The target was the Glr4189 protein from Gloeobacterales, or possibly one domain of it. The binding site ran along a helical stretch and extended onto neighbouring loops and strands. The starting design was a 73-residue minibinder with an N-terminal loop and two helices.

Target sequence: MEGALLVVLTTVPDHASGIAIARTLVERRLVACAQLLPPMVSVFIWQDKLSTETEQLLLLKVPAKFYAVLEVALGELHPYDVPEIVALEAVRVAESYLGWAAAQTSTSALPPV

Starting binder sequence: QRRRPSSRRERRLRRLQTMARGYRELERQLEEAQRRRRGAGGEEAEELAEDERIFRAFMEWLAEEMLRVAAAQ

Predicted structure:
């Protein structure tokens, strides 16, 4: 049965961009839930320079079968040219929550135009 | 910085490439759902048929969107 739920992680630069993406994805029924976490510190090397930036993590709950559509939508909406997008497979999901999540994403076959 | 600004042309190409990859993945998922449905019965078969309809709808939307993006300047 195709019932796996993904937790998709993406980083956004600020609260406004995170909320805009989250609202759009939920309104379009592309994700069941979007949670924007508090500001965090990201540390990484970019173009040979050690960088420290304030960012926010956006957590998305989506049935695995819709990942391809979600990735396209994120590429369209995300302010970064190459956004960090990581999908984690949920090995166990409470049955009632999985049913709810499936219902949130199956009632709209297409994003709103 | 990860917010590397790209030219309008580069952004358009990335959008098209991402959409094309998404379309091909949905094609694979549609074919798998069709294969599984042939071996399924009852409720499972109905769920797979619904998945097929959803995948087709997204594929149609992507095809139209790719044409629109490709035509934009």
């Amino acid at each position: 049965m195709e019932g796996a739920l993904l937790v998709v992680l993406t980083t956004v630069p600020d609260h406004a961009s995170g909320i805009a993406i989250a609202r759009t994805l939920v309104e379009r029924r592309l994700v069941a839930c979007a949670q924007l976490l508090p500001p965090m510190v990201s540390v990484f090397i970019w173009q040979d320079k050690l960088s420290t930036e304030t960012e926010q993590l956006l957590l998305l709950k989506v049935p695995a079968k819709f990942y391809a559509v979600l990735e396209v939508a994120l590429g369209e909406l995300h302010p970064y040219d190459v956004p960090e997008i990581v999908a984690l497979e949920a090995v166990r999901v409470a049955e009632s929550y999985l049913g709810w999540a499936a219902a949130q994403t199956s009632t709209s076959a297409l994003p709103p135009v | 910085q990860r917010r590397r600004p790209s030219s309008r042309r580069e952004r358009r190409l990335r959008r098209l490439q991402t959409m094309a990859r998404g379309y091909r993945e949905l094609e694979r998922q549609l074919e798998e759902a069709q294969r599984r449905r042939r071996g399924a019965g009852g409720e499972e078969a109905e769920e797979l048929a619904e998945d097929e309809r959803i995948f087709r709808a997204f594929m149609e939307w992507l095809a139209e969107e790719m044409l629109r993006v490709a035509a934009a300047q």

All structures and binding effects described here were computed, and none was tested experimentally. Each mutant was compared with the baseline, the best design up to that point. Mutations always refer to the binder.

## Mutant 1: Arg15Gln, Gln29Arg, Phe58Glu

Taken together, Arg15Gln, Gln29Arg and Phe58Glu were predicted to make binding far weaker, and the baseline was kept. In the binder's first helix, Arg15 had formed a salt bridge with target Glu76, and Gln29 had rested against target Lys65. In the second, Phe58 had contacted target Leu30, Phe66, Val69, Leu110 and Pro111. The mutant could not be placed reliably. A charge in this hydrophobic pocket was a likely cause, although the lost salt bridge or an arginine beside a lysine could have contributed.

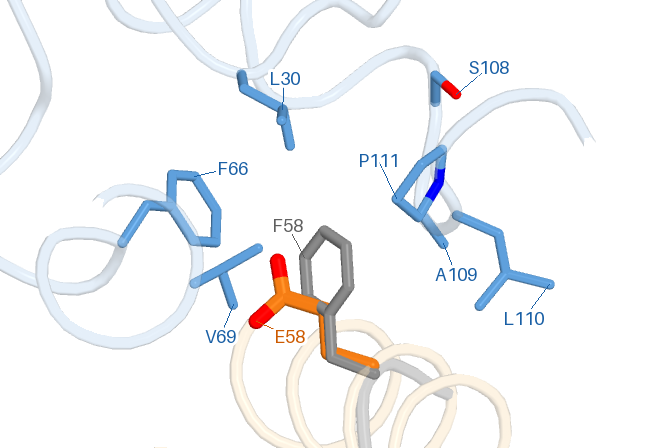
Phe58Glu overlaid on the baseline pose near target Leu30, Phe66, Val69, Leu110 and Pro111, with the old side chain gray, the new one orange and target residues blue. Each close-up shows one of several predicted models, with close polar atoms joined by dashes; the text counts only contacts that most of the models share.

## Mutant 2: Arg4Gly

When Arg4Gly was introduced, predicted affinity held, and the baseline stayed. In the binder's loop, Arg4 had only grazed target Trp46, Gln47 and Asp81, whereas glycine made a backbone hydrogen bond to Asp81. The long side chain appeared dispensable.

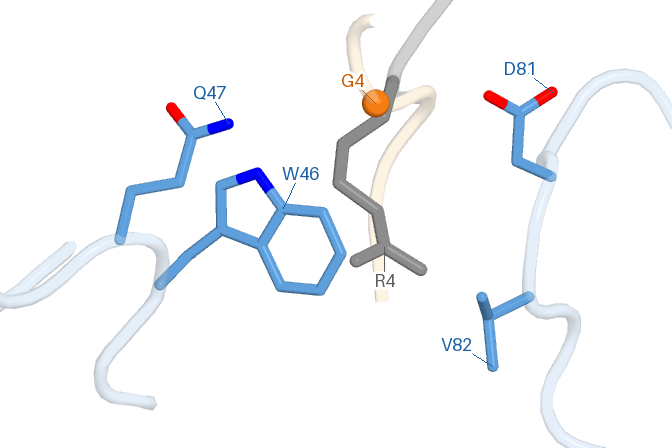
Arg4Gly beside target Trp46, Gln47, Asp81 and Val82.

## Mutant 3: Glu65Met

With Glu65Met, predicted binding improved, and this mutant became the baseline. Glu65, in the binder's second helix, had made no lasting contact, but methionine lay against target Val72, Glu76 and Val113. Binder Glu64 and Arg68 also reached target Val113, and binder Met19 met target Val72, while binder Ala57 left target Leu110. A flexible nonpolar chain probably suited the two valines better, and it also removed a negative charge near target Glu76.

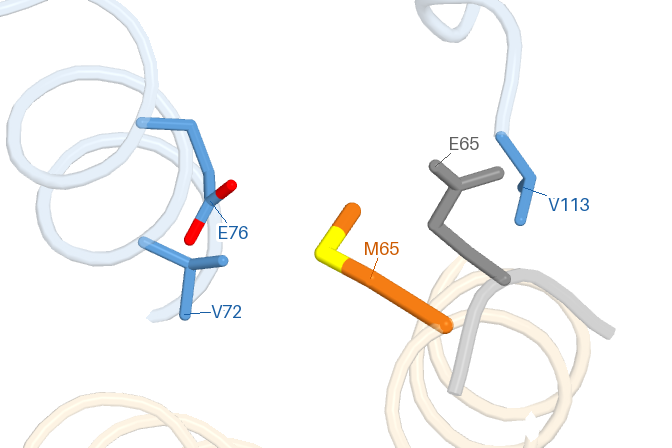
Glu65Met with target Val72, Glu76 and Val113.

## Mutant 4: Phe58Glu

The modelled interface after Phe58Glu was far less stable, and the mutation was rejected. The binder's phenylalanine had packed against target Phe66, Val69 and Leu110, and with glutamate no dependable arrangement emerged. This mutation alone could therefore account for mutant 1, presumably because a carboxylate gives up its water on entering a nonpolar pocket and finds no partner there.

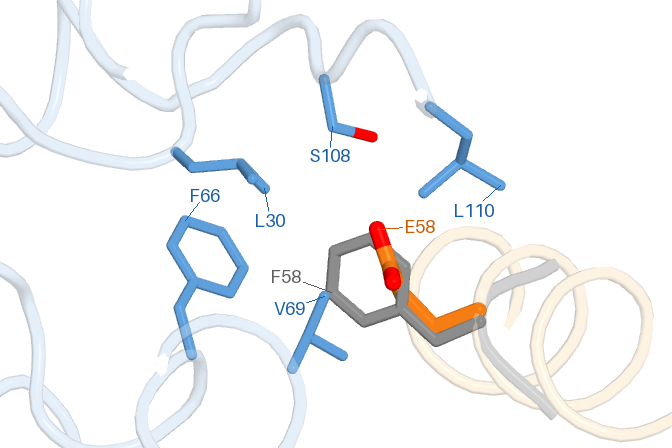
Phe58Glu overlaid on the baseline pose, with target Leu30, Phe66, Val69 and Leu110.

## Mutant 5: Glu64Asp

For Glu64Asp, computed binding stayed where it was, as did the baseline. Both acidic side chains touched target Val113 from the binder's second helix, so this contact seemed to tolerate shortening by one carbon.

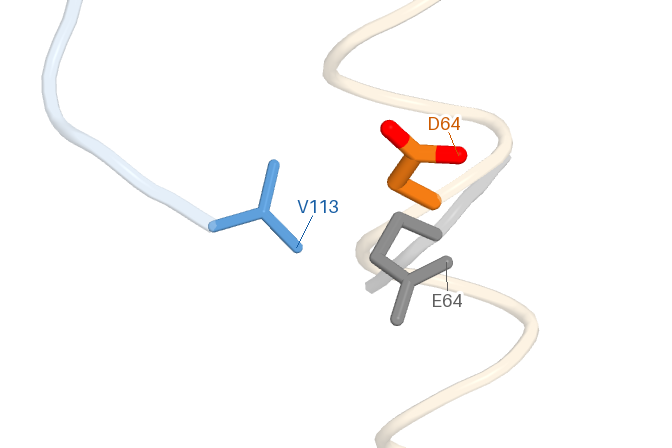
Glu64Asp next to target Val113.

## Mutant 6: Arg11Glu, Glu25Phe, Met65Ile

Under Arg11Glu, Glu25Phe and Met65Ile, the predicted interaction was strongly disfavoured, and none was retained. Binder Arg11 had contacted target Asp81, binder Glu25 target Ala68, and binder Met65 target Val72, Glu76 and Val113. The mutant's position on the target was uncertain. Repulsion from Asp81, crowding at Ala68 and the shorter reach of a branched isoleucine were all possible causes, but they could not be separated.

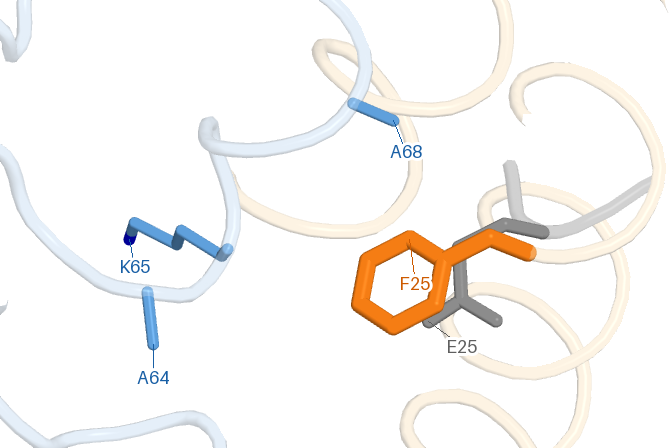
Glu25Phe near target Ala64, Lys65 and Ala68.

## Mutant 7: Leu62Met

Taken alone, Leu62Met was expected to bind about as tightly as the baseline and was not adopted. In the binder's second helix, leucine had touched target Val72, and methionine reached both Val69 and Val72, while binder Arg11 lost target Asp81. Either nonpolar side chain seemed adequate against these valines.

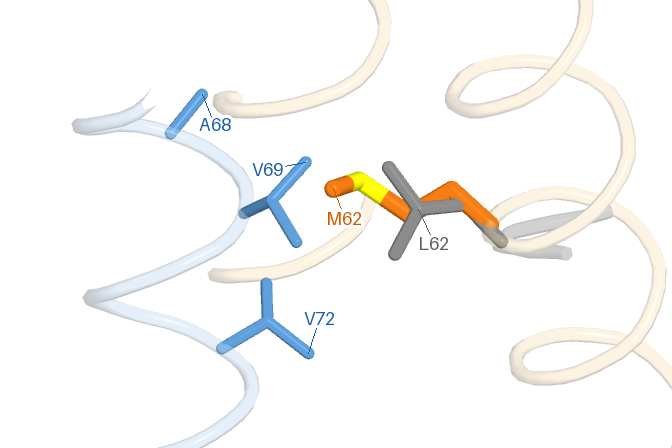
Leu62Met facing target Ala68, Val69 and Val72.

## Mutant 8: Arg3Lys, Arg15Gly, Met65Gln

When Arg3Lys, Arg15Gly and Met65Gln were combined, predicted affinity was essentially unchanged, and the baseline stood. Binder residue 3 lost its faint contacts around target Tyr80, Gly15 gave up the salt bridge to target Glu76, and Gln65 only brushed target Glu76 and Val113. New contacts, from binder Leu26 to target Ala68 and from binder Ile54 to target Lys65 and Thr107, may have compensated, although others were lost. Neither the salt bridge nor the methionine appeared indispensable in this combination.

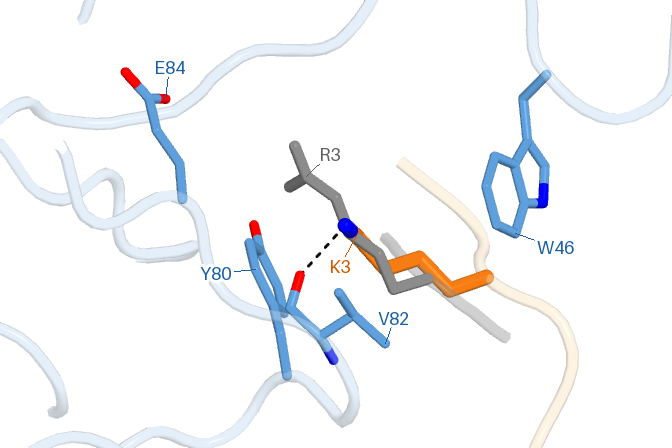
Arg3Lys near target Trp46, Tyr80, Val82 and Glu84.

## Mutant 9: Pro5Gln

With Pro5Gln, modelled binding held steady, and the baseline was kept. The proline in the binder's loop had scarcely met target Asp81. Glutamine formed a hydrogen bond to target Gln47 and a backbone hydrogen bond to Asp81. Such bonds on a flexible loop may gain little over bonds to water.

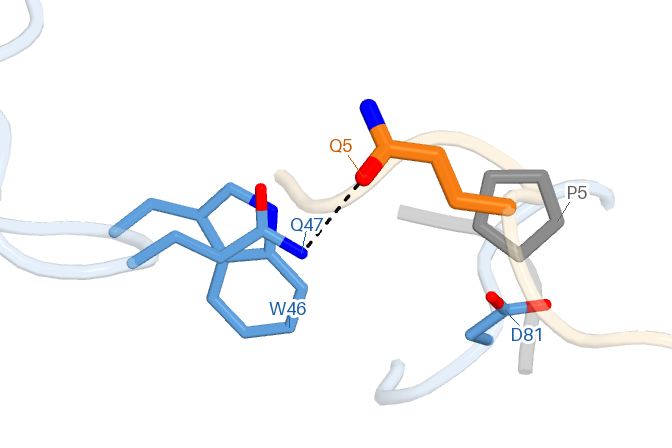
Pro5Gln with target Trp46, Gln47 and Asp81.

## Mutant 10: Gln1Met, Gly22Val, Trp61Ile

The predicted interface after Gln1Met, Gly22Val and Trp61Ile was less stable, and the set was discarded. Binder Trp61 had covered target Val69, Val72, Leu110, Pro111 and Val113 and hydrogen-bonded to the Pro111 backbone, whereas isoleucine only skimmed the last three. Two marginal positions gained contacts: binder Met1 with target Phe44 and the Val82 backbone, and binder Val22 with target Ala68 and Val72. Losing the ring may have been costly, but valine could also have wedged the helices apart, since neighbouring binder Thr18 and Met19 lost contacts.

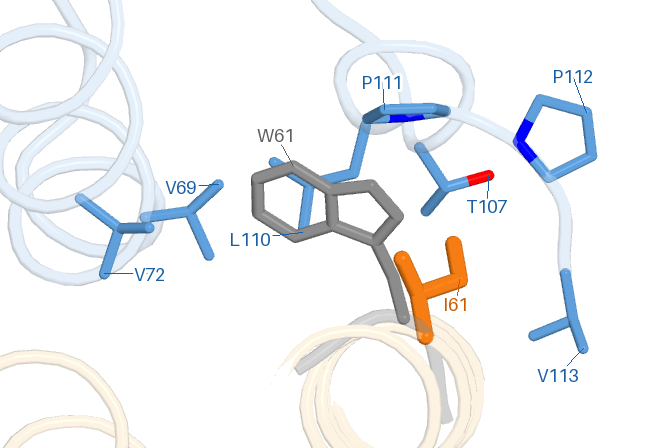
Trp61Ile among target Val69, Val72, Leu110, Pro111 and Val113.

## Mutant 11: Arg3Glu

For Arg3Glu, predicted binding remained about level, leaving the baseline in place. The arginine in the binder's loop had lightly touched target Trp46, Tyr80, Asp81, Val82 and Glu84, and glutamate settled against Tyr80. Tolerance of a reversed charge suggested that electrostatics mattered little here.

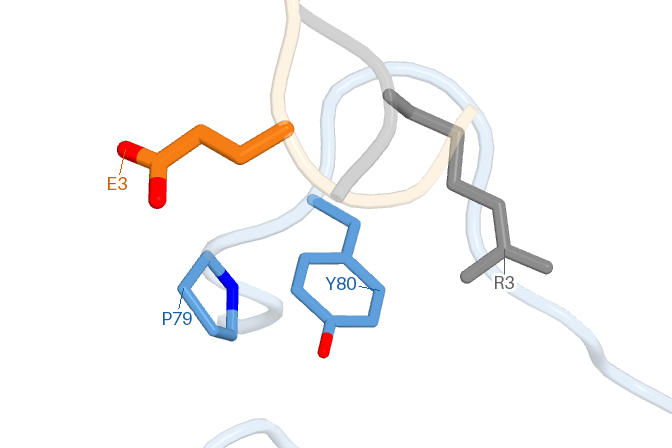
Arg3Glu near target Pro79 and Tyr80, with the baseline binder overlaid on the mutant pose.

## Mutant 12: Pro5Arg, Phe58Met, Trp61Glu

Under Pro5Arg, Phe58Met and Trp61Glu, the computed interaction was largely unaffected, and the baseline stayed. Binder Arg5 gained a backbone hydrogen bond to target Asp81, and binder Met58 kept target Phe66 and Val69 but not Leu110. Of the tryptophan's many partners, binder Glu61 retained only target Leu110. The contacts did not explain why this cost so little. Either the other mutations compensated or the ring was not essential, which also cautioned against blaming Trp61Ile alone for mutant 10.

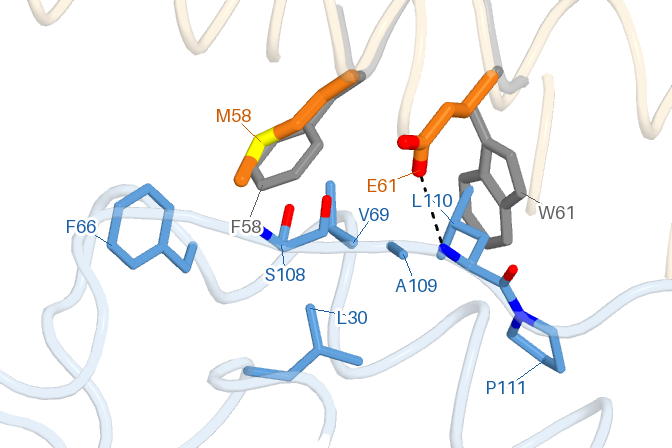
Trp61Glu and Phe58Met with target Phe66, Val69, Leu110 and Pro111.

## Mutant 13: Phe58Leu

Taken alone, Phe58Leu was predicted to bind far more tightly, and it became the baseline. Like phenylalanine, leucine contacted target Phe66 and Val69, but it exchanged Leu110 for Thr107, which binder Ala57 now also reached. Binder Leu26 gained target Ala68 and binder Ile54 gained target Lys65, while binder Arg11, Glu25 and Trp61 each lost a contact. Similar peripheral shifts had accompanied mutant 8 without benefit, so the gain more likely arose in the pocket. A compact aliphatic side chain may have fitted better than a rigid ring while preserving the hydrophobicity that glutamate lacked.

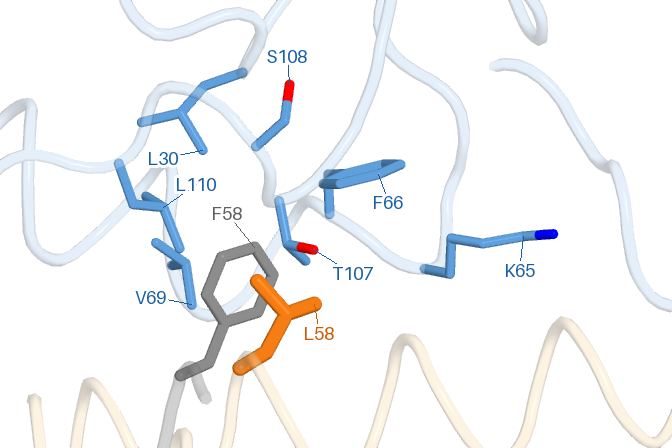
Phe58Leu among target Leu30, Phe66, Val69, Thr107 and Leu110.

## Mutant 14: Arg2Pro

When Arg2Pro was introduced, predicted affinity held, and the mutation was not carried forward. Binder Arg2 had been in slight contact with target Tyr80. Proline lay against target Phe44 and Trp46, and binder Gln1 gained contacts with target Glu55, Tyr80 and Val82. Proline often packs well on aromatic rings, but added loop contacts again brought no clear benefit.

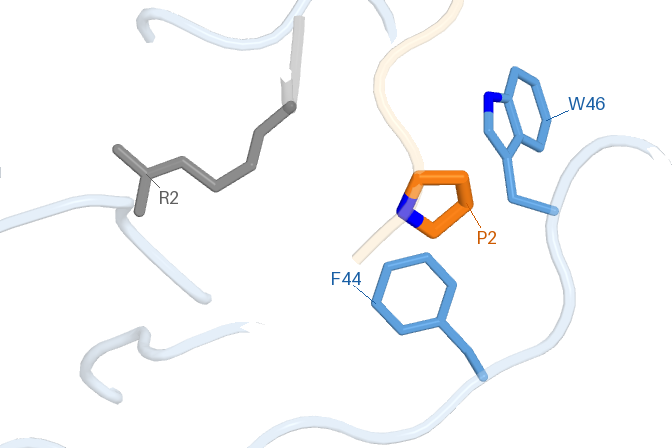
Arg2Pro beside target Phe44 and Trp46, with the baseline binder overlaid on the mutant pose.

## Mutant 15: Gln29Leu

With Gln29Leu, computed binding was about the same, and the baseline was retained. Glutamine in the binder's first helix had just reached target Ala64 and Lys65, and leucine found no consistent partner. This position probably lay too near the rim for hydrophobicity to help.

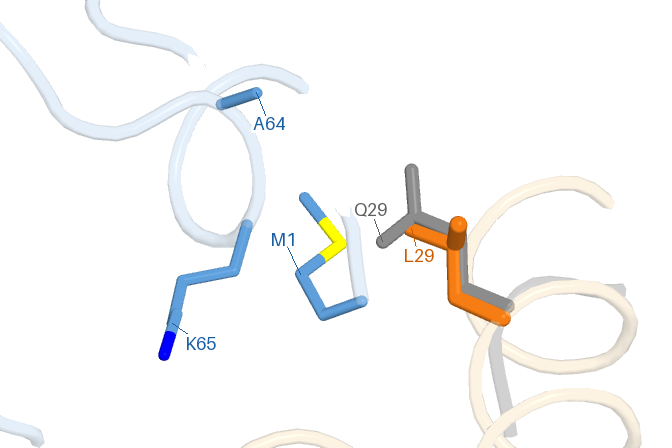
Gln29Leu near target Met1, Ala64 and Lys65.

## Mutant 16: Leu58Gln, Trp61Tyr, Met65Glu

The modelled interface after Leu58Gln, Trp61Tyr and Met65Glu was much less stable, and all three were rejected. Binder Leu58 had contacted target Phe66, Val69 and Thr107, binder Trp61 target Val69, Leu110, Pro111 and Val113, and binder Met65 target Val113. No trustworthy placement was obtained for the mutant. A polar amide in the pocket was the leading suspect, given the effect of Phe58Glu, although Met65Glu also reversed an earlier gain.

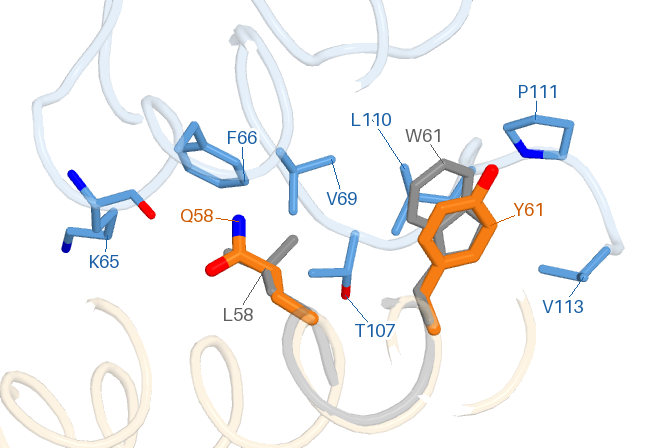
Trp61Tyr and Leu58Gln overlaid on the baseline pose, with target Phe66, Val69, Thr107, Leu110 and Val113.

## Mutant 17: Arg68Gln

For Arg68Gln, predicted binding stayed much as it was, and the baseline did not change. Both side chains leaned on target Val113 from the binder's second helix, suggesting that the contact did not require a positive charge.

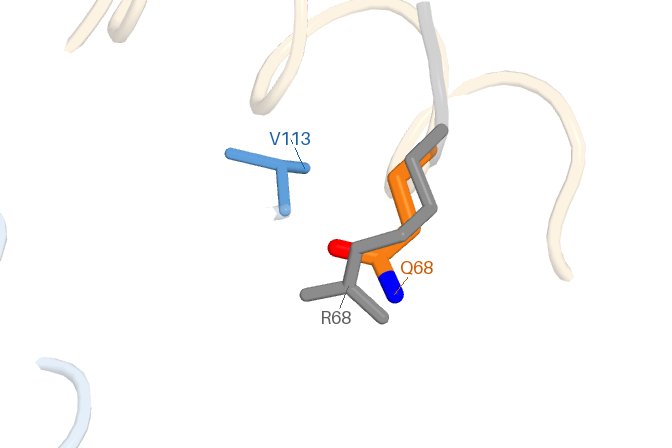
Arg68Gln next to target Val113.

## Mutant 18: Phe55Leu, Trp61Tyr, Glu64Arg

Under Phe55Leu, Trp61Tyr and Glu64Arg, the predicted interaction was favoured, and this mutant became the baseline. All three second-helix positions kept their packing partners: target Lys65 for Leu55, target Val69, Leu110 and Val113 for Tyr61, and target Val113 for Arg64. The hydrogen bond to the target Pro111 backbone was lost, and binder Asp51 gained packing against target Lys65. Arginine may have complemented the carboxylate at the target's C-terminal Val113, but the contacts did not explain the gain, and no single mutation could be credited.

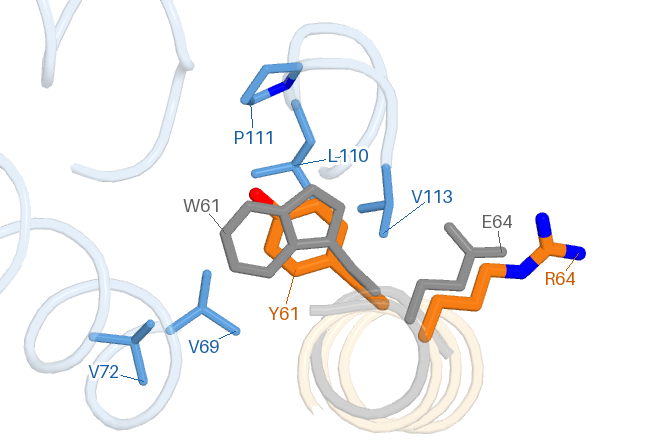
Trp61Tyr and Glu64Arg with target Val69, Val72, Leu110, Pro111 and Val113.

## Final design and target preferences

Mutant 18 was the best design overall, carrying Phe55Leu, Phe58Leu, Trp61Tyr, Glu64Arg and Glu65Met. Its interface was modelled with confidence, and it was predicted to bind far better than the starting design.

Final binder sequence: QRRRPSSRRERRLRRLQTMARGYRELERQLEEAQRRRRGAGGEEAEELAEDERILRALMEYLARMMLRVAAAQ

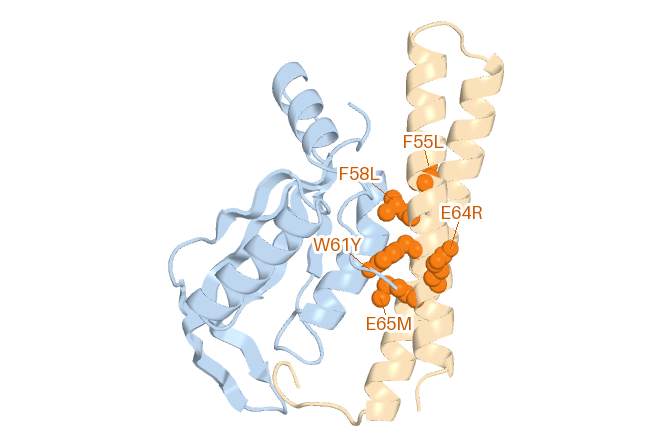
The final complex, with the target pale blue, the binder pale orange and side chains that differ from the start shown as orange spheres.

The predictions favoured a nonpolar face on the binder's second helix, centred on position 58. Leucine there fitted best against target Phe66, Val69 and Thr107. At binder position 65, methionine was preferred to glutamate near target Val113. The best design also placed Tyr61 over target Val69, Leu110 and Val113, Leu62 on target Val69, and Ile54 and Leu55 against target Lys65, although an aromatic residue at position 61 was not shown to be required.

Salt bridges bordered this core, joining binder Arg14, Arg15, Arg21 and Asp51 to target Asp81, Glu76, Glu71 and Lys65, respectively, but their individual value was not established. The binder's N-terminal loop and positions 29 and 68 tolerated the single changes tried without predicted gain. Above all, the predictions favoured keeping glutamate, and probably other polar side chains, out of the pocket at binder position 58.